Side-chain changes in a minibinder against a KEOPS complex Pcc1-like subunit

The target is the KEOPS complex Pcc1-like subunit of a Candidatus Bathyarchaeota archaeon.

Target sequence: MGDLTEEASAVIHVGFRSEKIAETIQKALDPETRSPATYRCKVQVKRTGRMLTLIFDARDTTALRASVNSYLSWLRLLKDVCERVKARMP

Starting binder sequence: GKFEVEKLTYTDGDIEVTKVFTKLKNGNSLSFNVEPDDEDNRVKVQFSFSKAGETFISVEITLPKPDEDVLDAVFDFVQDILSNADFLLDD

Predicted structure:
């Protein structure tokens, strides 16, 4: 049921260098998961140790692709920021 | 440290799985699999990156059963993910 409007989903597991980095990134992403702009794709962010799990449930493949790309881009930026902040602190 | 996926193939109502392995720098590896889920009229695309035997990223995508347009979109989607995820493999 739903072939013409078939739902699409994804689960992404990402490991980080440390639990502290993974927790920091998780907290930064949590506000974004409640944005109304993502109503066509629901996103959940979970963490176990130094691994984040991103769970995507989208109305269609286009919405899924857009949401996944956005979150991976944010992960890239957040990881870079976390590393730059740590490197600057003596 | 870029990845390259050669192609995915889809054959007339049945998915012909084409597994693609690409050599990565520094002993990293990519595994890639596409298989049908006929019970739900869907296809699953799975891939993971490993470094020294430890998986750093694992992706599972479930999409509507492909036709020619969907298969192209799946390929583009996989390439997007690989491009956006290469930062996880750089030291």
């Amino acid at each position: 049921m739903g072939d013409l409007t078939e739902e699409a989903s994804a689960v992404i597991h990402v490991g980080f260098r440390s639990e502290k980095i993974a927790e920091t990134i998780q907290k930064a992403l949590d506000p974004e998961t409640r944005s109304p702009a993502t109503y066509r794709c629901k996103v959940q962010v979970k963490r176990t140790g130094r691994m984040l799990t991103l769970i995507f449930d989208a109305r269609d493949t286009t919405a899924l692709r857009a949401s996944v790309n956005s979150y991976l881009s944010w992960l890239r930026l957040l990881k870079d920021v976390c590393e730059r902040v740590k490197a600057r602190m003596p | 440290g870029k990845f390259e996926v050669e192609k995915l193939t889809y054959t007339d109502g049945d998915i012909e799985v084409t597994k693609v392995f690409t050599k990565l720098k520094n002993g990293n590896s990519l595994s890639f699999n596409v298989e049908p889920d006929d019970e739900d009229n869907r296809v699953k695309v799975q891939f993971s990156f490993s470094k020294a035997g430890e998986t750093f990223i694992s992706v599972e995508i479930t999409l509507p059963k492909p036709d020619e347009d969907v298969l192209d979109a799946v390929f583009d989607f996989v390439q997007d993910i690989l491009s956006n995820a290469d930062f996880l493999l750089d030291d």

All structures and effects on binding described here come from computation rather than experiment.

The first mutant is D40L+E54R+F77T. Binder D40 has no steady target contact, E54 forms a salt bridge with target R50, and helix residue F77 rests against target L64, R65 and V68. The changes yield a binder predicted to grip about as firmly as the starting design, which is kept. The salt bridge disappears, L40 finds no partner and T77 only grazes R65. New contacts from binder P64 and L88 may offset these losses.

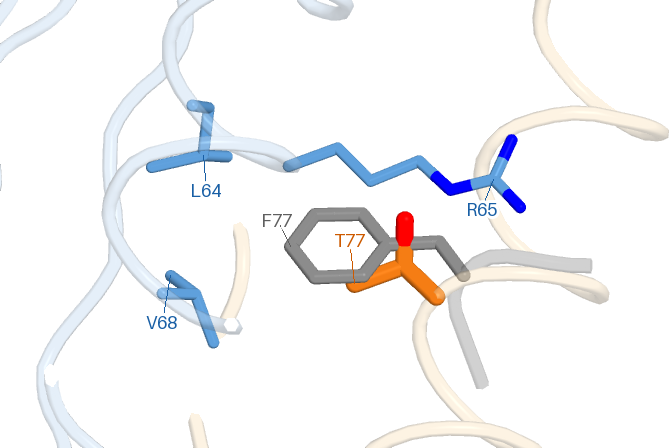
F77T beside target L64, R65 and V68, with the old side chain gray, the new one orange and target residues blue. Only one of the repeated predictions is pictured each time, with dashes for its possible hydrogen bonds; only those that persist from model to model count as bonds in the text.

S58D alters a strand residue that pairs backbones with target H13 and lies against it. Compared with the starting design, this binder shows a gain in predicted affinity, and S58D is carried forward. D58 keeps both contacts, while binder R42 gains a hydrogen bond to target L4 and E54 a salt bridge with target R17. A carboxylate may suit the neighboring histidine, although the local contacts do not explain the gain.

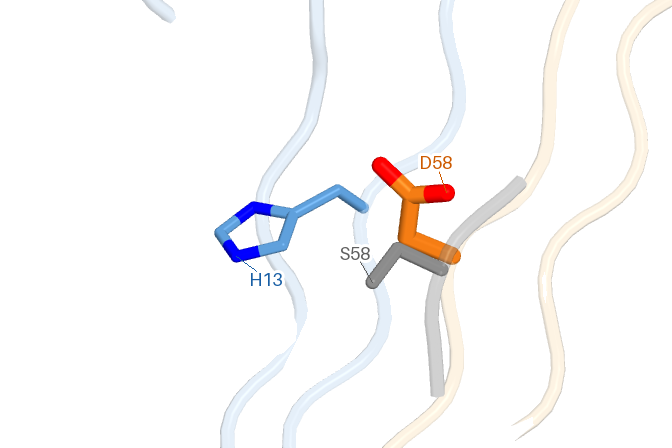
S58D beside target H13.

In I57K+V59S+P64A, the original strand residues touch target I12 and V14 (I57), I12 (V59), and T5, E6 and E7 (P64). Modelled binding is far weaker than that of the best design so far. No reliable complex emerges, plausibly because lysine and serine are poor partners for the target's hydrophobic strand residues.

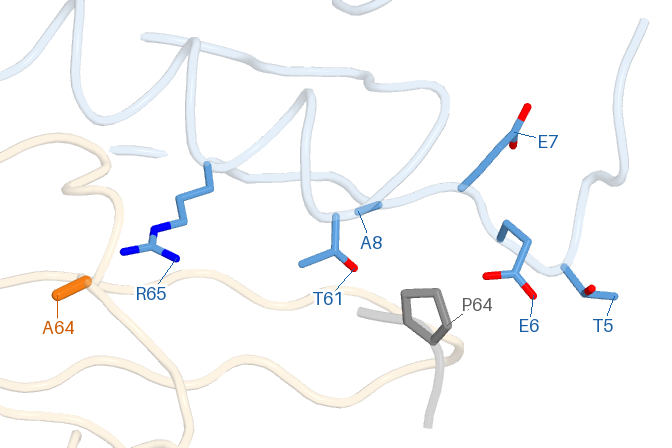
P64A laid onto the earlier design's pose, near target T5, E6 and E7.

I61K replaces a strand residue that only brushes target S9, A10 and L64. The predicted outcome is a large loss of binding relative to the best design so far. The binder cannot be placed with confidence. This single change suggests that position 61, despite its light contacts, is too enclosed for a charge.

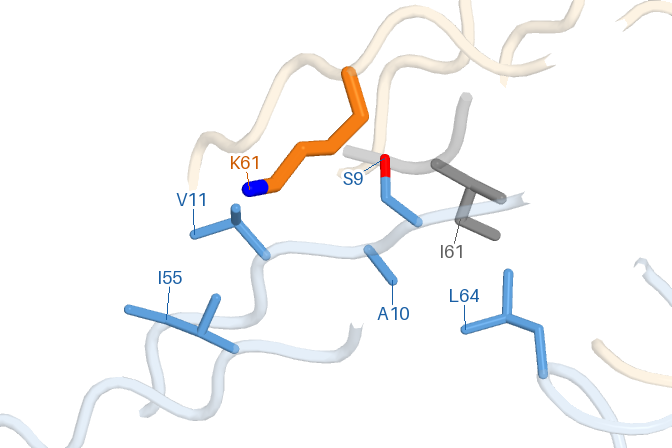
I61K laid onto the earlier design's pose, near target S9, A10 and L64.

F56G+P64V+N84P replaces F56, which lies against target H13, V14, G15 and M51, along with P64 beside target T5 to E7 and N84 on target L72. In the model, it appears to impair binding severely compared with the best design so far. No dependable arrangement is found; glycine may loosen the binder's strand, and proline may disrupt its helix.

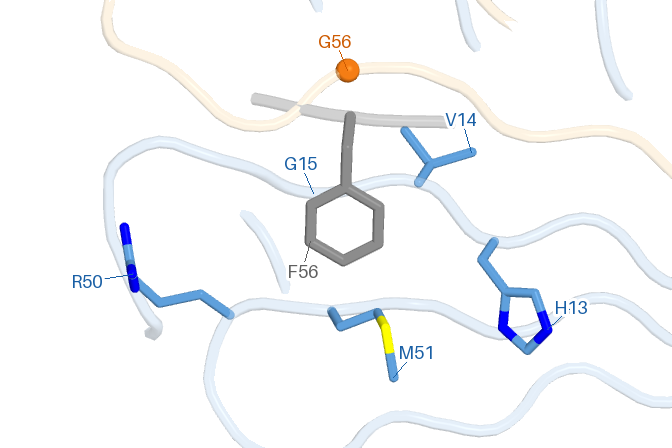
F56G near target H13, V14, G15 and M51.

E54M+F77W+I81G affects E54, bonded to target R17 and R50, and the helix pair F77 and I81, which together cover target L64, R65, V68 and L72. Incorporating it is expected to reduce affinity far below that of the best design so far. The binder's placement becomes uncertain, perhaps because glycine removes hydrophobic packing while tryptophan crowds its site.

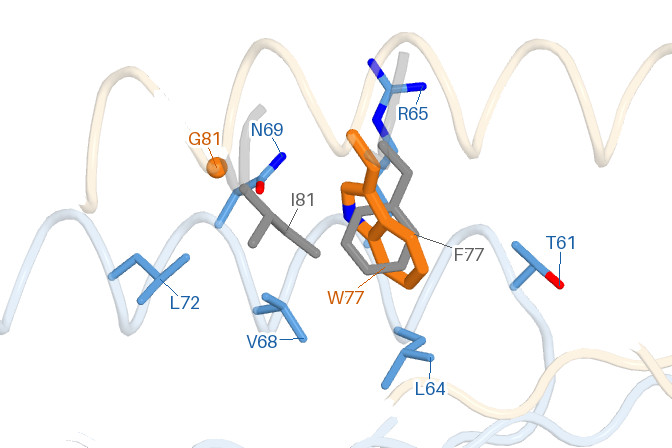
F77W+I81G near target L64, R65, V68 and L72.

In I57V+D80E+N84H, I57 starts against target I12 and V14, D80 bonds to target R65 and N69, and N84 touches target L72. The changes yield a binder predicted to grip more firmly than the best design so far, and all three are carried forward. V57 retains V14, and E80 preserves the R65 salt bridge and N69 hydrogen bond. H84 hydrogen-bonds to target N69 and R76 and rests against L72 and S73, while binder D90 gains salt bridges with target R17 and K79. Histidine's reach across the target helix probably helps, although its effect is not isolated.

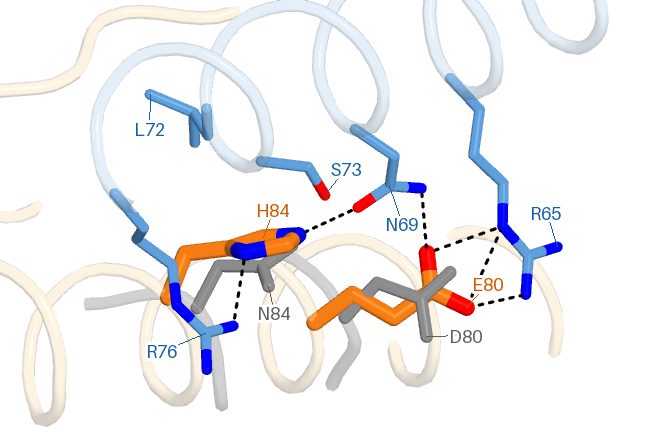
D80E+N84H near target R65, N69, L72, S73 and R76.

L8P+T55V+E80D changes L8, which has no steady target contact, T55, which lies along target G15, F16 and R17, and E80, the partner of target R65 and N69. Against the best design so far, this binder shows a large loss of predicted affinity. D80 keeps the same bonds, but V55 disengages and its neighbors lose contacts. Proline may distort the binder's sheet, or position 55 may need its hydroxyl.

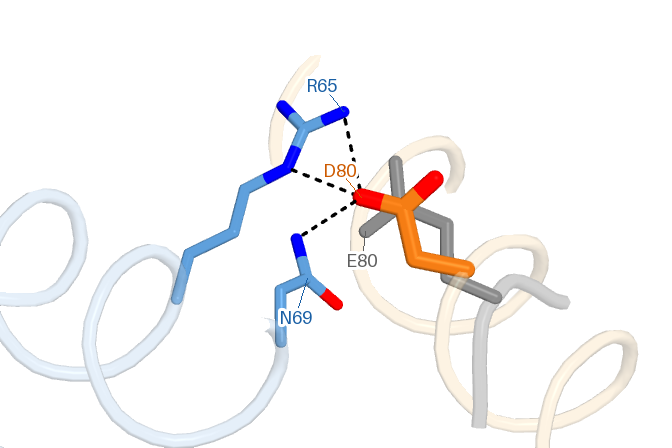
E80D near target R65 and N69.

In E54V+E60D+L89Y, E54 and E60 initially make backbone hydrogen bonds with target R50 and V11, respectively, and loop residue L89 grazes target G15. Computed binding is much weaker than that of the best design so far. D60 stays paired, but V54 and Y89 make no lasting contact, and binder T55 and F56 lose packing. That end of the strand may sit less snugly.

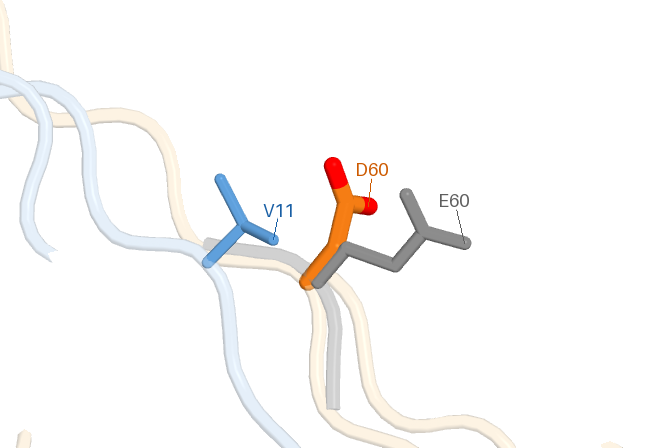
E60D beside target V11.

F56W+E60F+L63A alters strand residues touching target G15 and M51 (F56), V11 (E60) and T61 (L63). The predicted result is a large loss against the best design so far. Backbone pairing survives and F60 reaches target H13, but W56 loses M51 and A63 scarcely meets T61. Pairing alone seems insufficient without well-fitted side chains.

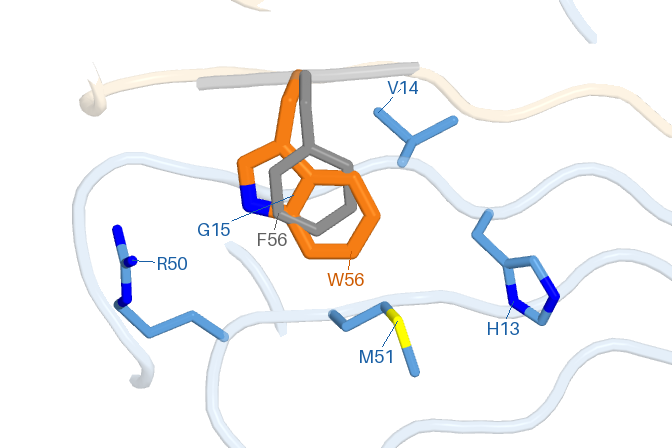
F56W near target G15 and M51.

In F56I+I61L+L88F, F56 begins on target G15 and M51, I61 skims target S9, A10 and L64, and helix residue L88 meets target L75, R76 and K79. The combination appears to impair modelled binding relative to the best design so far. F88 adds target V14, but I56 keeps only its backbone bond and L61 loses L64. Poorer strand packing may outweigh the added contact.

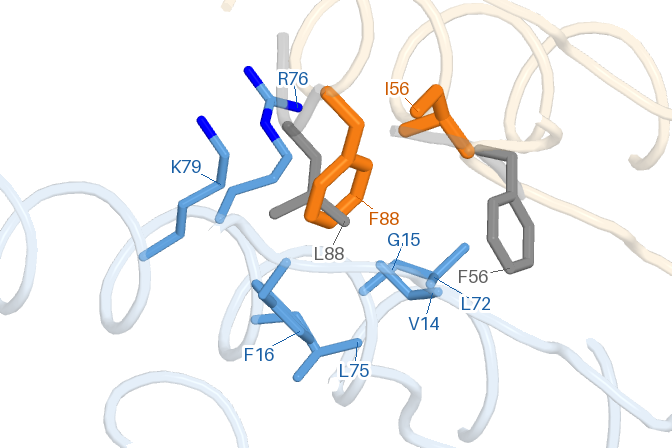
F56I+L88F near target V14, G15, L75, R76 and K79.

R42K+F56M+F77I replaces R42, which bonds from another strand to the backbone of target L4 and E7, and the phenylalanines on target G15 and M51 (F56) and L64, R65 and V68 (F77). Incorporating it is predicted to reduce affinity sharply from the best design so far. K42 holds only E7, M56 only its backbone bond and I77 only R65. A new salt bridge from binder D76 to R65 apparently cannot compensate.

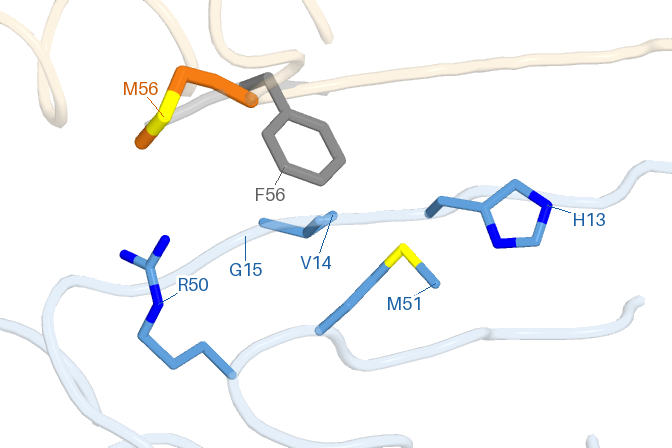
F56M near target G15 and M51.

V57I+D58E+I81Y changes residues touching target V14 (V57), H13 (D58), and V68 and L72 (I81). It yields a binder expected to grip far less firmly than the best design so far. E58 keeps H13 and I57 only brushes the target strand, while the binder shifts and Y81 meets target V14, G15 and K79. Tyrosine may be too bulky for the original site.

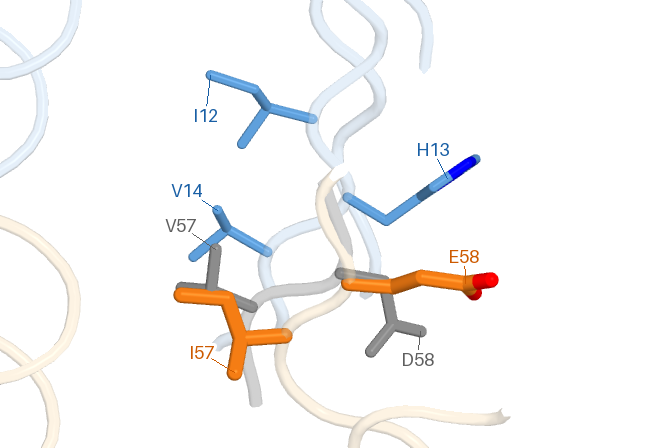
V57I+D58E near target I12, H13 and V14.

In E54Y+I81Y+F87I, the outgoing residues contact target R50 (E54), V68 and L72 (I81), and R76 (F87). Compared with the best design so far, this binder shows a steep drop in computed affinity. Y54 grazes R50, I87 grazes target K79, and Y81 keeps L72 but again loses V68. This too suggests a poor fit for tyrosine, though neither mutant tests it alone.

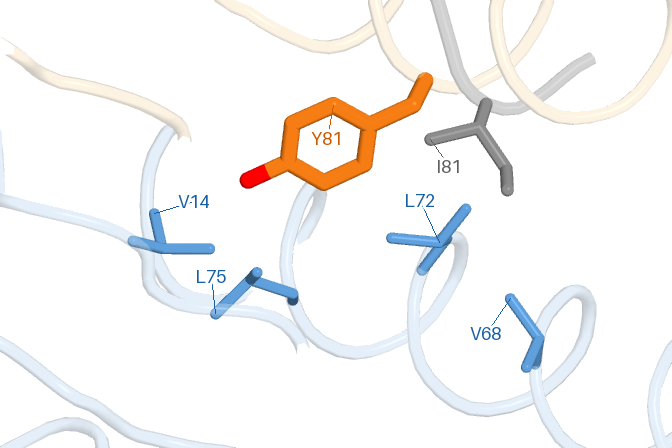
I81Y near target V14, V68, L72 and L75.

E54D+D58E+F77Q alters the partners of target R50 (E54), H13 (D58), and L64, R65 and V68 (F77). Predicted binding is far weaker than that of the best design so far. E58 retains its contacts, D54 hardly reaches R50 and Q77 keeps only R65, while binder H84 loses its hydrogen bonds to the target. The helix may be less well seated, but the first mutant tolerates F77T, so losing the ring is not a sufficient explanation.

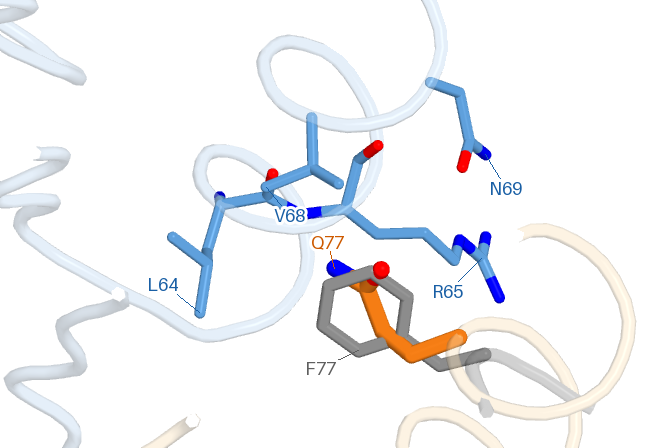
F77Q near target L64, R65, V68 and N69.

F77Y+E80S+L88K runs along the binder helix, where F77 meets target L64, R65 and V68, E80 bonds to target R65 and N69, and L88 meets target L75, R76 and K79. The computed outcome is a large loss against the best design so far. The binder shifts, Y77 holds only V68, and S80 and K88 disengage. Removing an acid and adding a base probably suits this positively charged surface poorly.

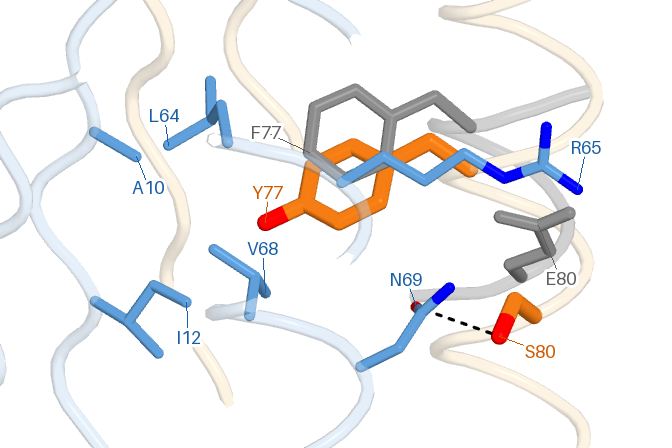
F77Y+E80S near target L64, R65, V68 and N69.

In R42H+E60F+H84S, the original residues hydrogen-bond to target L4 and E7 (R42), V11 (E60), and N69 and R76 (H84). The changes appear to impair predicted binding relative to the best design so far. H42 trades L4 for contact with target T5, F60 adds target H13, and S84 touches only target L72. Serine is probably too short to span N69 and R76.

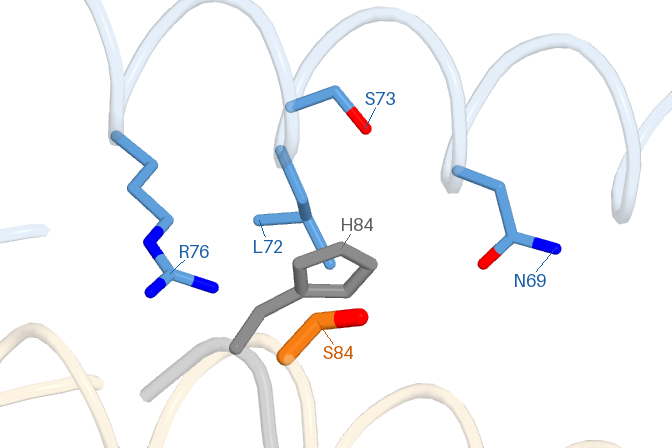
H84S near target N69, L72, S73 and R76.

F56T+E80Q+D90Q replaces F56, on target G15 and M51, and two acids that form salt bridges with target R65 (E80) and R17 and K79 (D90). Incorporating it is expected to lower affinity greatly from the best design so far. T56 and Q90 make only backbone hydrogen bonds, and Q80 merely skims R65. Lost charge pairing and lost packing may both contribute.

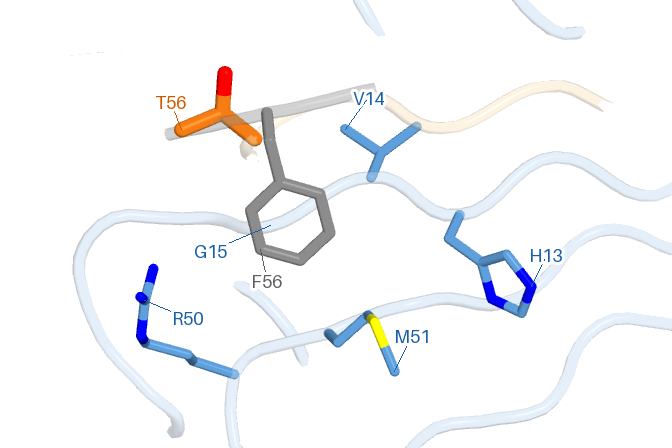
F56T near target G15 and M51.

The best design overall carries I57V+S58D+D80E+N84H. It has a confidently modelled interface and is predicted to bind far better than the starting design.

Final binder sequence: GKFEVEKLTYTDGDIEVTKVFTKLKNGNSLSFNVEPDDEDNRVKVQFSFSKAGETFVDVEITLPKPDEDVLDAVFDFVQEILSHADFLLDD

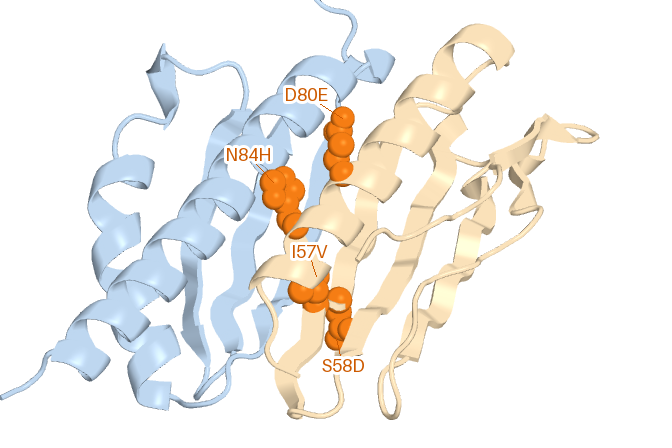
The final complex, with the target pale blue, the binder pale orange and side chains that differ from the start as orange spheres.

The predictions favor a binder strand whose positions 56, 58, 60 and 62 pair with the backbone of target G15, H13, V11 and S9. Along it they favor phenylalanine at 56, aspartate at 58 and aliphatic side chains at 57, 59, 61 and 63, supported by binder T55 and R42. On the binder helix they favor hydrophobic I81 and L88, an acid at 80 facing target R65, and histidine at 84 between target N69 and R76, followed by a loop acid at 90 for target R17 and K79. Binder F77 covers the target helix more fully than its placed replacements, though one mutant does about as well without it.

The predictions disfavor lysine at the hydrophobic positions, glycine or proline introduced into strands or the helix, tyrosine at 81, and neutralizing the acids at 80 and 90. Only S58D and I61K are tested alone, so the other preferences are inferred from combined changes.